User: A serine at the start of a helix stands out in this site, just ahead of a run of hydrophobic residues. The target is a bacterial carrier domain-containing protein, and I have a 64-residue minibinder for it.

Target sequence: MNKQHVIDDLYLIMKDDMQLPHMDQFHANARLNQDLYLDSVQFLQLLLNLELKKGYNIPDDALSGEAFVSVDSLAEFLLSLQQEAV

Starting binder: QRVHFPTPEARAAARRDLARTIRRAFIKIQAEFRELGLGGQLSPAEMEVNVQRLAEKLIRILEQ

Predicted complex (target, then binder):
Amino acid sequence: MNKQHVIDDLYLIMKDDMQLPHMDQFHANARLNQDLYLDSVQFLQLLLNLELKKGYNIPDDALSGEAFVSVDSLAEFLLSLQQEAV
Amino acid sequence: QRVHFPTPEARAAARRDLARTIRRAFIKIQAEFRELGLGGQLSPAEMEVNVQRLAEKLIRILEQ
Repeated sequence: MNKQHVIDDLYLIMKDDMQLPHMDQFHANARLNQDLYLDSVQFLQLLLNLELKKGYNIPDDALSGEAFVSVDSLAEFLLSLQQEAV
Repeated sequence: QRVHFPTPEARAAARRDLARTIRRAFIKIQAEFRELGLGGQLSPAEMEVNVQRLAEKLIRILEQ
């Protein structure tokens, strides 16, 4: 698993499972709230779908502000959590 | 993988546990959005509606 794999998972979940509207604006540097309009409810839904459908490990006590900034920063955060479990 | 709940009481207890976990995570996410100056803060009542909706959705996924 690498960062691009995580970005691909984010795209698929947001587009297919959540059917979010602005997915033509999705890219690594896109800001989750300001560019993709992801609010706190949708962000929680994204994390839950990642755990349930893609098997990510996302402890709630590990959540930090860096994860909420951009696609790239969320992907880095998620990747670091999967590597800690090993 | 399906989870079988042997009684309505067992299902309700599991749903309450999920709601508690969801609520805890949601409070942290709201705090982080507030720290970053992002919009979309929910009232306590609005947050609870979403917590209950997500808990029920998750229970249904587990039952399938």

How do the two fit together?

Advisor: That serine is target S40, and it hydrogen bonds to binder Q30. The binder's first helix also sets F26, I29 and F33 against it and the surrounding surface, while the second helix lies along target V41, L44, Q45 and L52. All structures and binding effects here are predicted by computation, not measured in a laboratory.

User: With the starting binder as the current lead, is binding gained or reduced with E32D plus F33S?

Advisor: Greatly reduced, the prediction says. In the first helix, binder E32 touches target S64, G65 and F68 and hydrogen bonds to the G65 backbone, while binder F33 covers target D39, S40, F43 and F68. The variant has no reliable bound arrangement. Shorter, polar side chains probably cover this patch poorly, but the two effects cannot be separated.

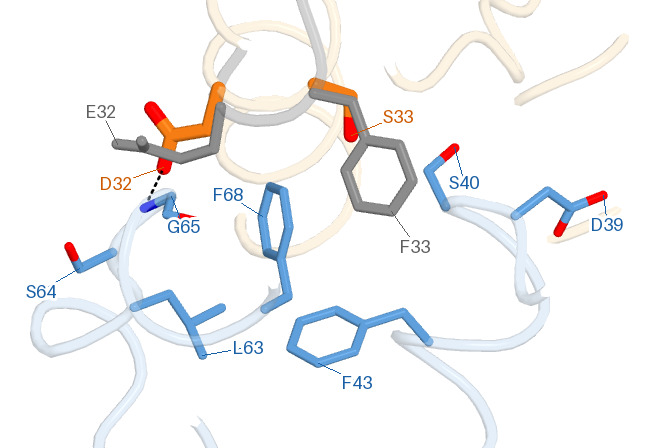
E32D and F33S beside target D39, S40, F43 and F68, with old side chains gray, new ones orange and target residues blue. Dashes in these pictures mark polar contacts in a single prediction; some don't hold up in repeat predictions, and the text doesn't count them.

User: Is E32S alone something I'd regret ordering, binding-wise?

Advisor: Not really; predicted binding is about the same. Serine keeps the contact with target F68 and gives up those with S64 and G65. The glutamate's hydrogen bond therefore seems dispensable, which casts suspicion on F33S in the previous pair without clearing E32D.

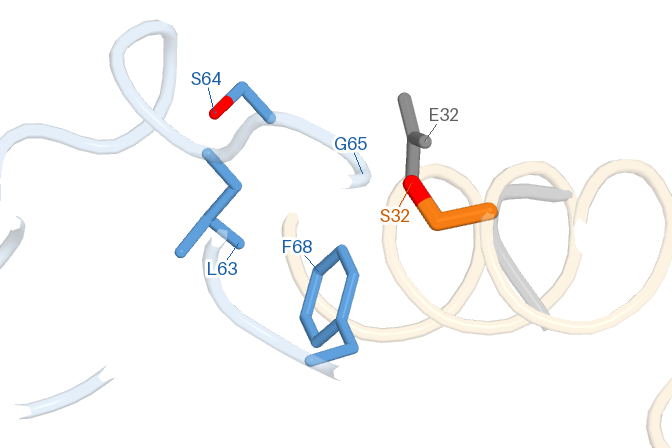
E32S near target L63, S64, G65 and F68.

User: Does I29P reduce binding to the target?

Advisor: Yes, predicted binding falls sharply. Binder I29 sits at the center of the interface, against target S40, F43, L44, L63 and F68. With proline, no dependable complex emerges. Proline lacks the backbone hydrogen a helix needs, so it probably distorts the first helix as well as filling less space.

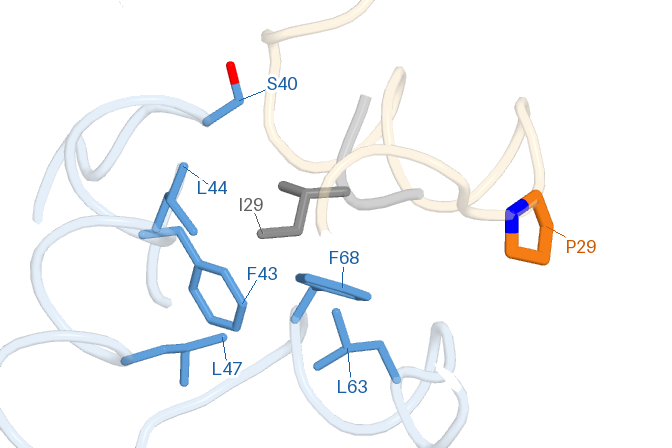
I29P overlaid on the current lead's pose, among target F43, L44, L63 and F68.

User: For my report, what is the expected effect of I29L on binding?

Advisor: It is expected to diminish binding, though less than proline. Isoleucine's fit among target F43, L44, L63 and F68 gives way to an uncertain placement. Leucine is equally large and hydrophobic but branches farther from the backbone, which suggests this pocket selects for shape.

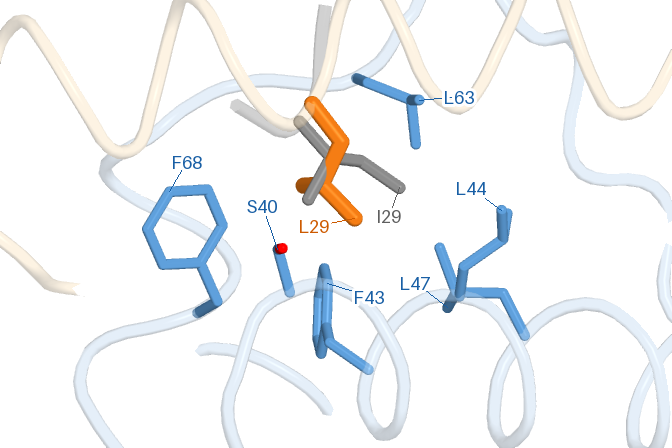
I29L among target F43, L44, L47, L63 and F68.

User: Is binding gained or reduced with A25S?

Advisor: Neither; it is predicted to stay about level. Both side chains only graze target L44, D60 and L63 from the first helix, so the hydroxyl seems to add little. Elsewhere, binder L54 loses its contact with target Q45 at no evident cost.

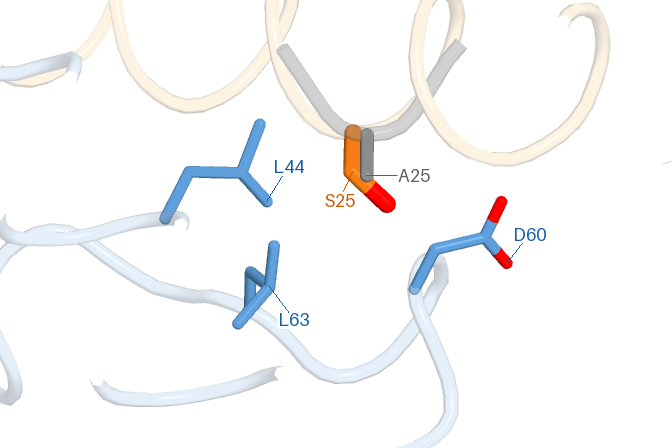
A25S beside target L44, D60 and L63.

User: Would I regret ordering L38E?

Advisor: Probably; modelled binding gets much worse. Binder L38, in the loop between the helices, rests against target N33, and the glutamate variant cannot be placed with confidence. A charge may be costly to shelter there, or leucine may help shape the loop.

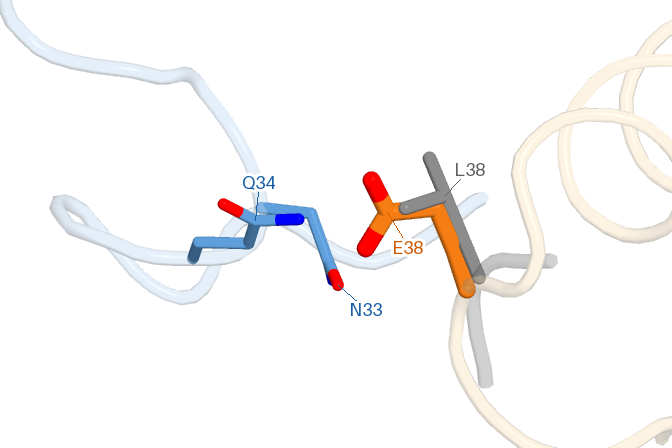
Binder L38E next to target N33 and Q34.

User: Does F26M reduce binding?

Advisor: No, predicted binding holds. Binder F26 lies on target S40, V41 and L44, and methionine keeps the latter two, so a flexible hydrophobic chain apparently can replace the ring. Binder I61 gains contact with target L52, while binder K28 stops pressing on target D60. The substitution is not carried forward.

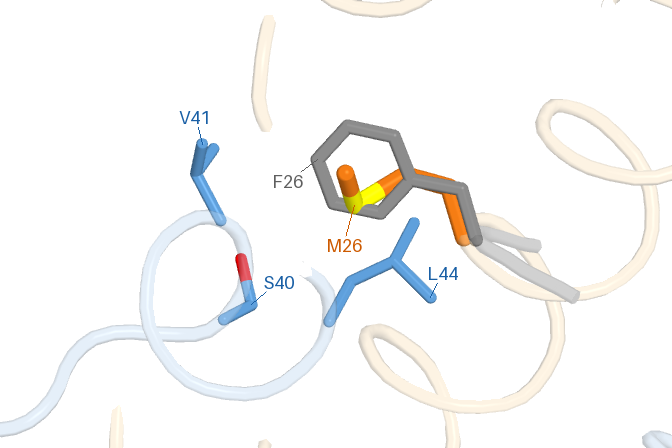
F26M against target S40, V41 and L44.

User: In short, what effect should I expect from I29Y?

Advisor: It is expected to diminish binding severely. Isoleucine nestles among target F43, L44, L63 and F68, whereas the tyrosine variant finds no convincing fit. A bulky ring with a polar tip probably cannot be accommodated, consistent with the shape preference that leucine suggests.

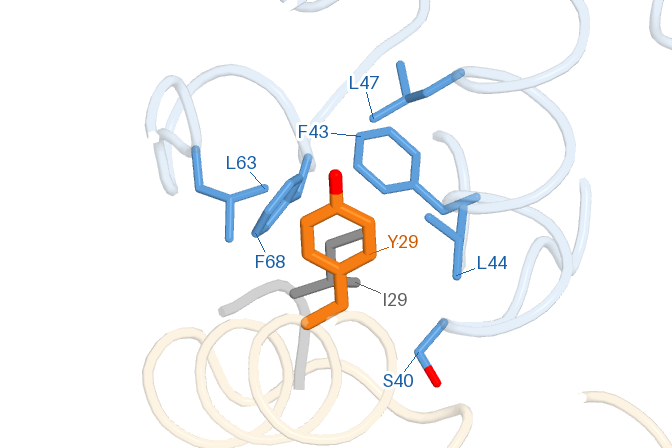
I29Y among target F43, L44, L47, L63 and F68.

User: Is binding gained or reduced with F33V and L38S together?

Advisor: Reduced by a wide margin in the prediction. The pair removes the binder's ring over target D39, S40, F43 and F68 and its leucine against target N33, leaving the docking uncertain. Lost hydrophobic bulk is a plausible cause, at either position or both.

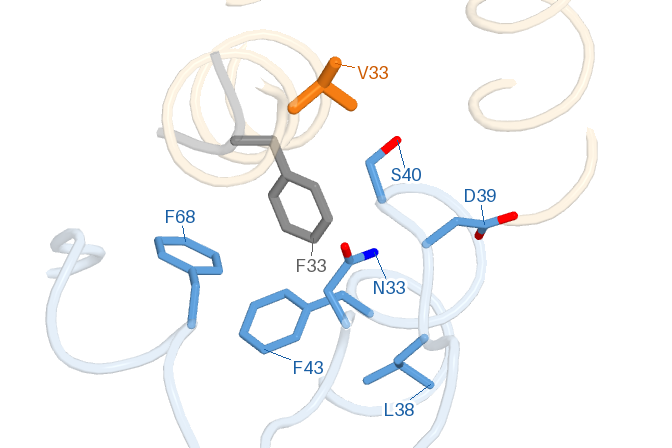
F33V overlaid on the current lead's pose, near target D39, S40, F43 and F68.

User: Is F33V with L38N an order I'd regret?

Advisor: Probably; computed binding is again far worse. The same contacts around target F68 and N33 are at stake, and no trustworthy arrangement replaces them. Asparagine is closer to leucine in size than serine is, but it does not rescue the pair, and valine's share remains unknown.

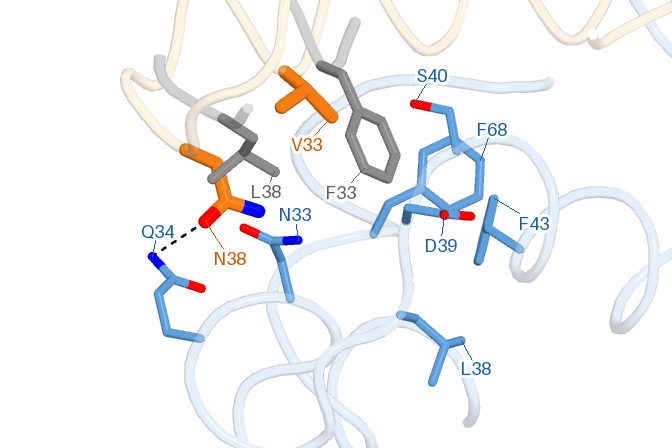
Binder F33V and L38N near target N33, Q34, D39, F43 and F68.

User: Does L54G reduce binding to the target?

Advisor: No, binding is predicted to hold. Binder L54, in the second helix, leans on target L44 and Q45, while glycine makes no lasting contact. Binder I22 now reaches target L44, which may compensate. The current lead keeps its leucine.

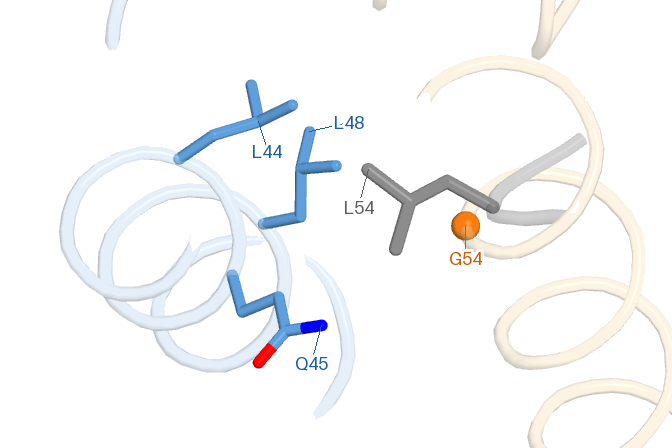
L54G beside target L44, Q45 and L48.

User: What should I report as the expected effect of L38K?

Advisor: It is expected to diminish binding greatly. Leucine's contact with target N33 gives way to an unresolved complex, as with glutamate. Since both charges fare badly, this loop position probably prefers a nonpolar side chain, although that contact hardly explains so large a loss.

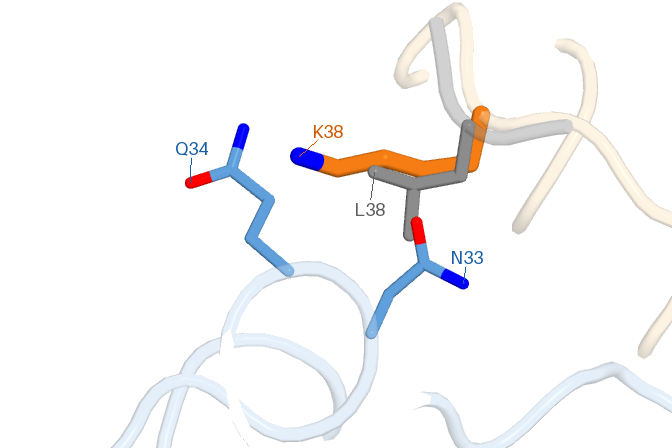
Binder L38K next to target N33 and Q34.

User: Is binding gained or reduced with K28R?

Advisor: Neither; the prediction is essentially unchanged. Binder K28, in the first helix, touches target D60 and hydrogen bonds to its backbone. Arginine instead touches target D61 and L63 and bonds to the L63 backbone, which looks like an even trade.

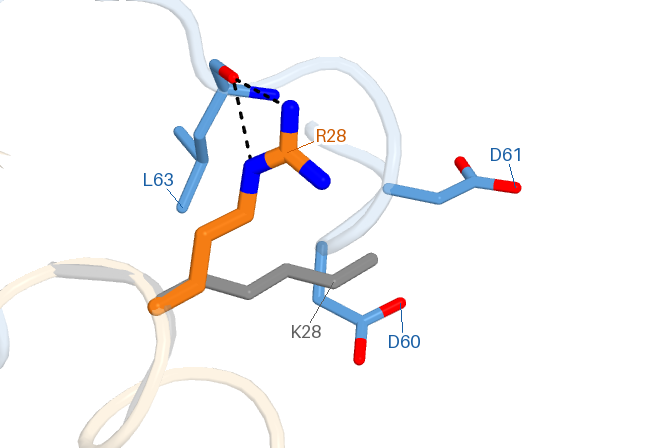
K28R near target D60, D61 and L63.

User: Binding-wise, would I regret Q30M?

Advisor: Probably; predicted binding drops steeply. Binder Q30 hydrogen bonds to target S40, and the methionine variant has no well-defined position on the target. Methionine has similar length but no amide, so that polar pairing seems important.

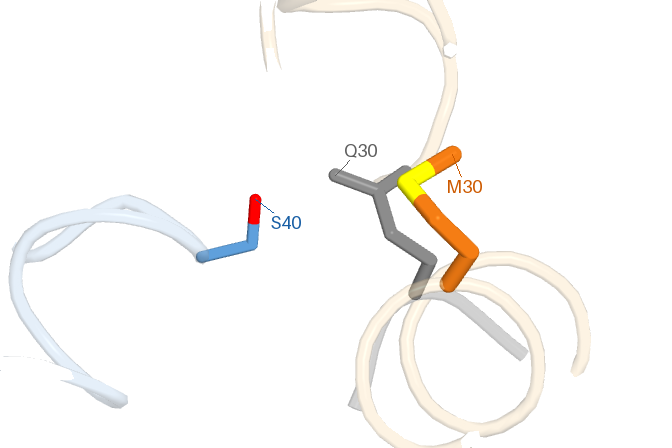
Q30M overlaid on the current lead's pose, beside target S40.

User: Does K28E with G40L reduce binding?

Advisor: Yes, heavily, according to the prediction. Binder K28 engages target D60, and binder G40, in the loop, just brushes target S40. The variant yields no credible complex. Glutamate may be repelled by target D60 and D61, or leucine may strain the loop, but neither is isolated. The starting binder remains the current lead.

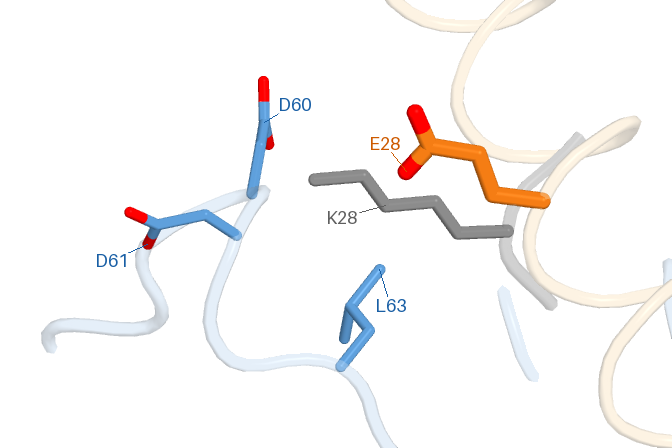
K28E near target D60, D61 and L63.

User: Briefly, what is the expected effect of K57E?

Advisor: It is expected to enhance binding greatly, and this variant becomes the current lead. Binder K57, in the second helix, has no persistent target contact. Glutamate only skims target Q45, and binder K28 loses its packing against target D60, so the contacts do not explain the gain. One possibility is that glutamate steadies its helix by pairing with binder R53 or R60.

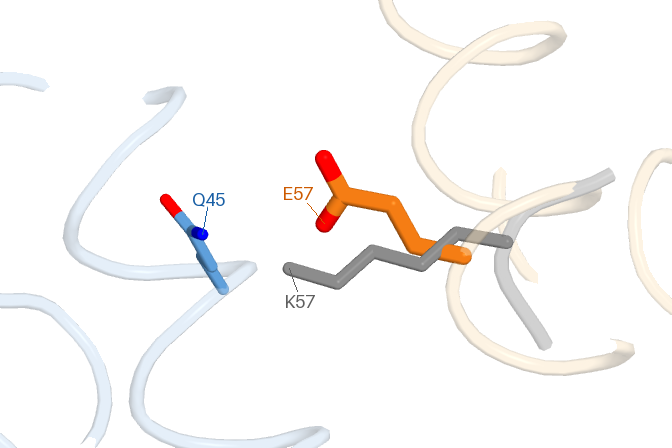
K57E beside target Q45.

User: On top of K57E, is binding gained or reduced with L58G?

Advisor: Gained, by a large predicted margin, so L58G joins the current lead. Leucine presses on target L48 and L52, which glycine scarcely reaches. However, binder E57 now lies against target Q45 and hydrogen bonds to it, and binder I22 gains contact with target L44. Removing bulk may let the helices settle better, outweighing glycine's usual cost to helix stability.

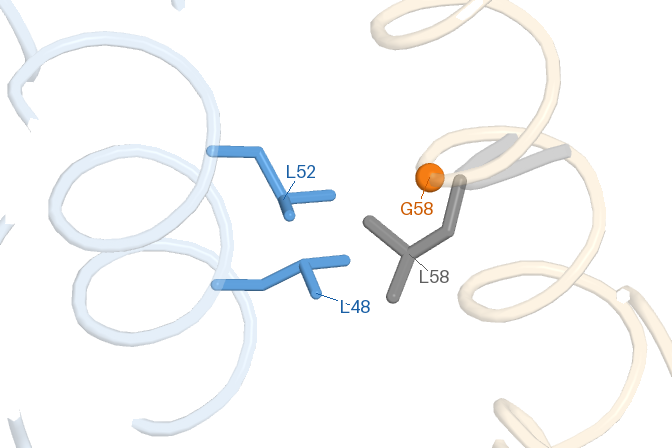
L58G near target L48 and L52.

User: Would I regret adding I22L and F33Y?

Advisor: No, the pair improves predicted binding, and both enter the current lead. In the first helix, binder L22 touches target L44 and L48 just as isoleucine does. Binder Y33 keeps target D39, S40 and F68, loses F43, and adds hydrogen bonds to the backbone of target L38 and D39. Elsewhere, binder L18 gains target L48, and binder E32 stops packing against target S64 and G65. The new hydrogen bonds are a plausible explanation, but the credit belongs to the pair.

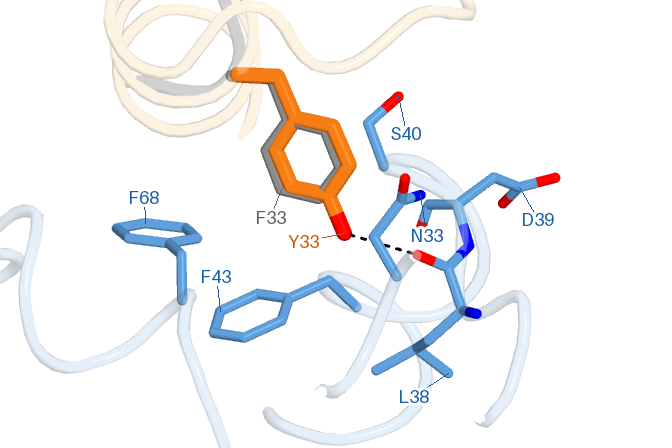
F33Y near target L38, D39, S40, F43 and F68.

User: Does L42M reduce binding to the target?

Advisor: No, modelled binding holds about steady. Binder L42, in the loop, lightly brushes target S40 and V41. Methionine sits more firmly on V41, but binder L22 loses target L48, and the changes may cancel. The current lead stays as it is.

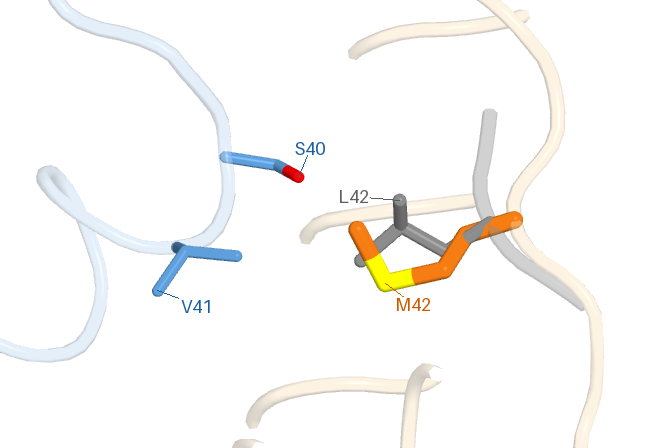
L42M beside target S40 and V41.

User: Which design comes out best overall?

Advisor: The one carrying I22L, F33Y, K57E and L58G. It is predicted to bind far better than the start, with a confidently modelled interface.

Its sequence is: QRVHFPTPEARAAARRDLARTLRRAFIKIQAEYRELGLGGQLSPAEMEVNVQRLAEEGIRILEQ

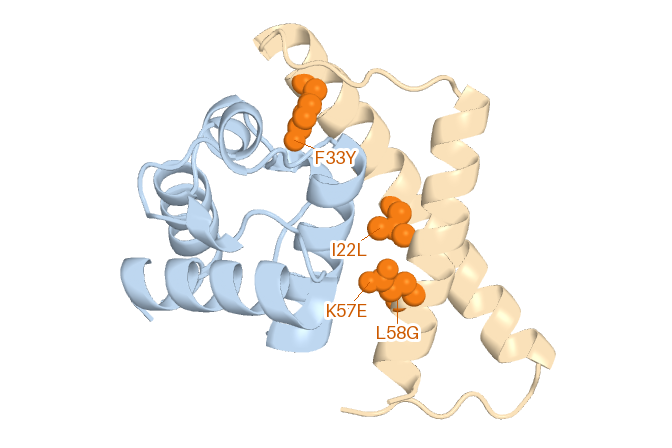
The whole final complex, with the target pale blue, the binder pale orange and the side chains that differ from the start as orange spheres.

User: What does this target want from a binder?

Advisor: The predictions favor a precisely fitted first helix. That means isoleucine at binder position 29 for the pocket of target F43, L44, L63 and F68, and glutamine at binder 30 to hydrogen bond with target S40. An aromatic ring appears preferred at binder 33, where tyrosine, introduced alongside I22L, also reaches the target backbone. In the loop, binder L38 is favored against target N33.

Around that core, binder L18, L22 and F26 cover the hydrophobic strip of target V41, L44 and L48, and binder R24 and K28 face the acidic target D60. In the second helix, the predictions favor glutamate at 57, which ends up hydrogen bonded to target Q45 and N49, and glycine over leucine at 58, with binder I61 and L62 meeting target L52. Binder positions 25, 26, 28, 32, 42 and 54 each tolerate a substitution without a clear gain.

The predictions argue against proline, tyrosine or even leucine at binder 29, methionine at 30, and either charge at 38. They also disfavor the combinations that shrink the side chain at binder 33, and K28E together with G40L.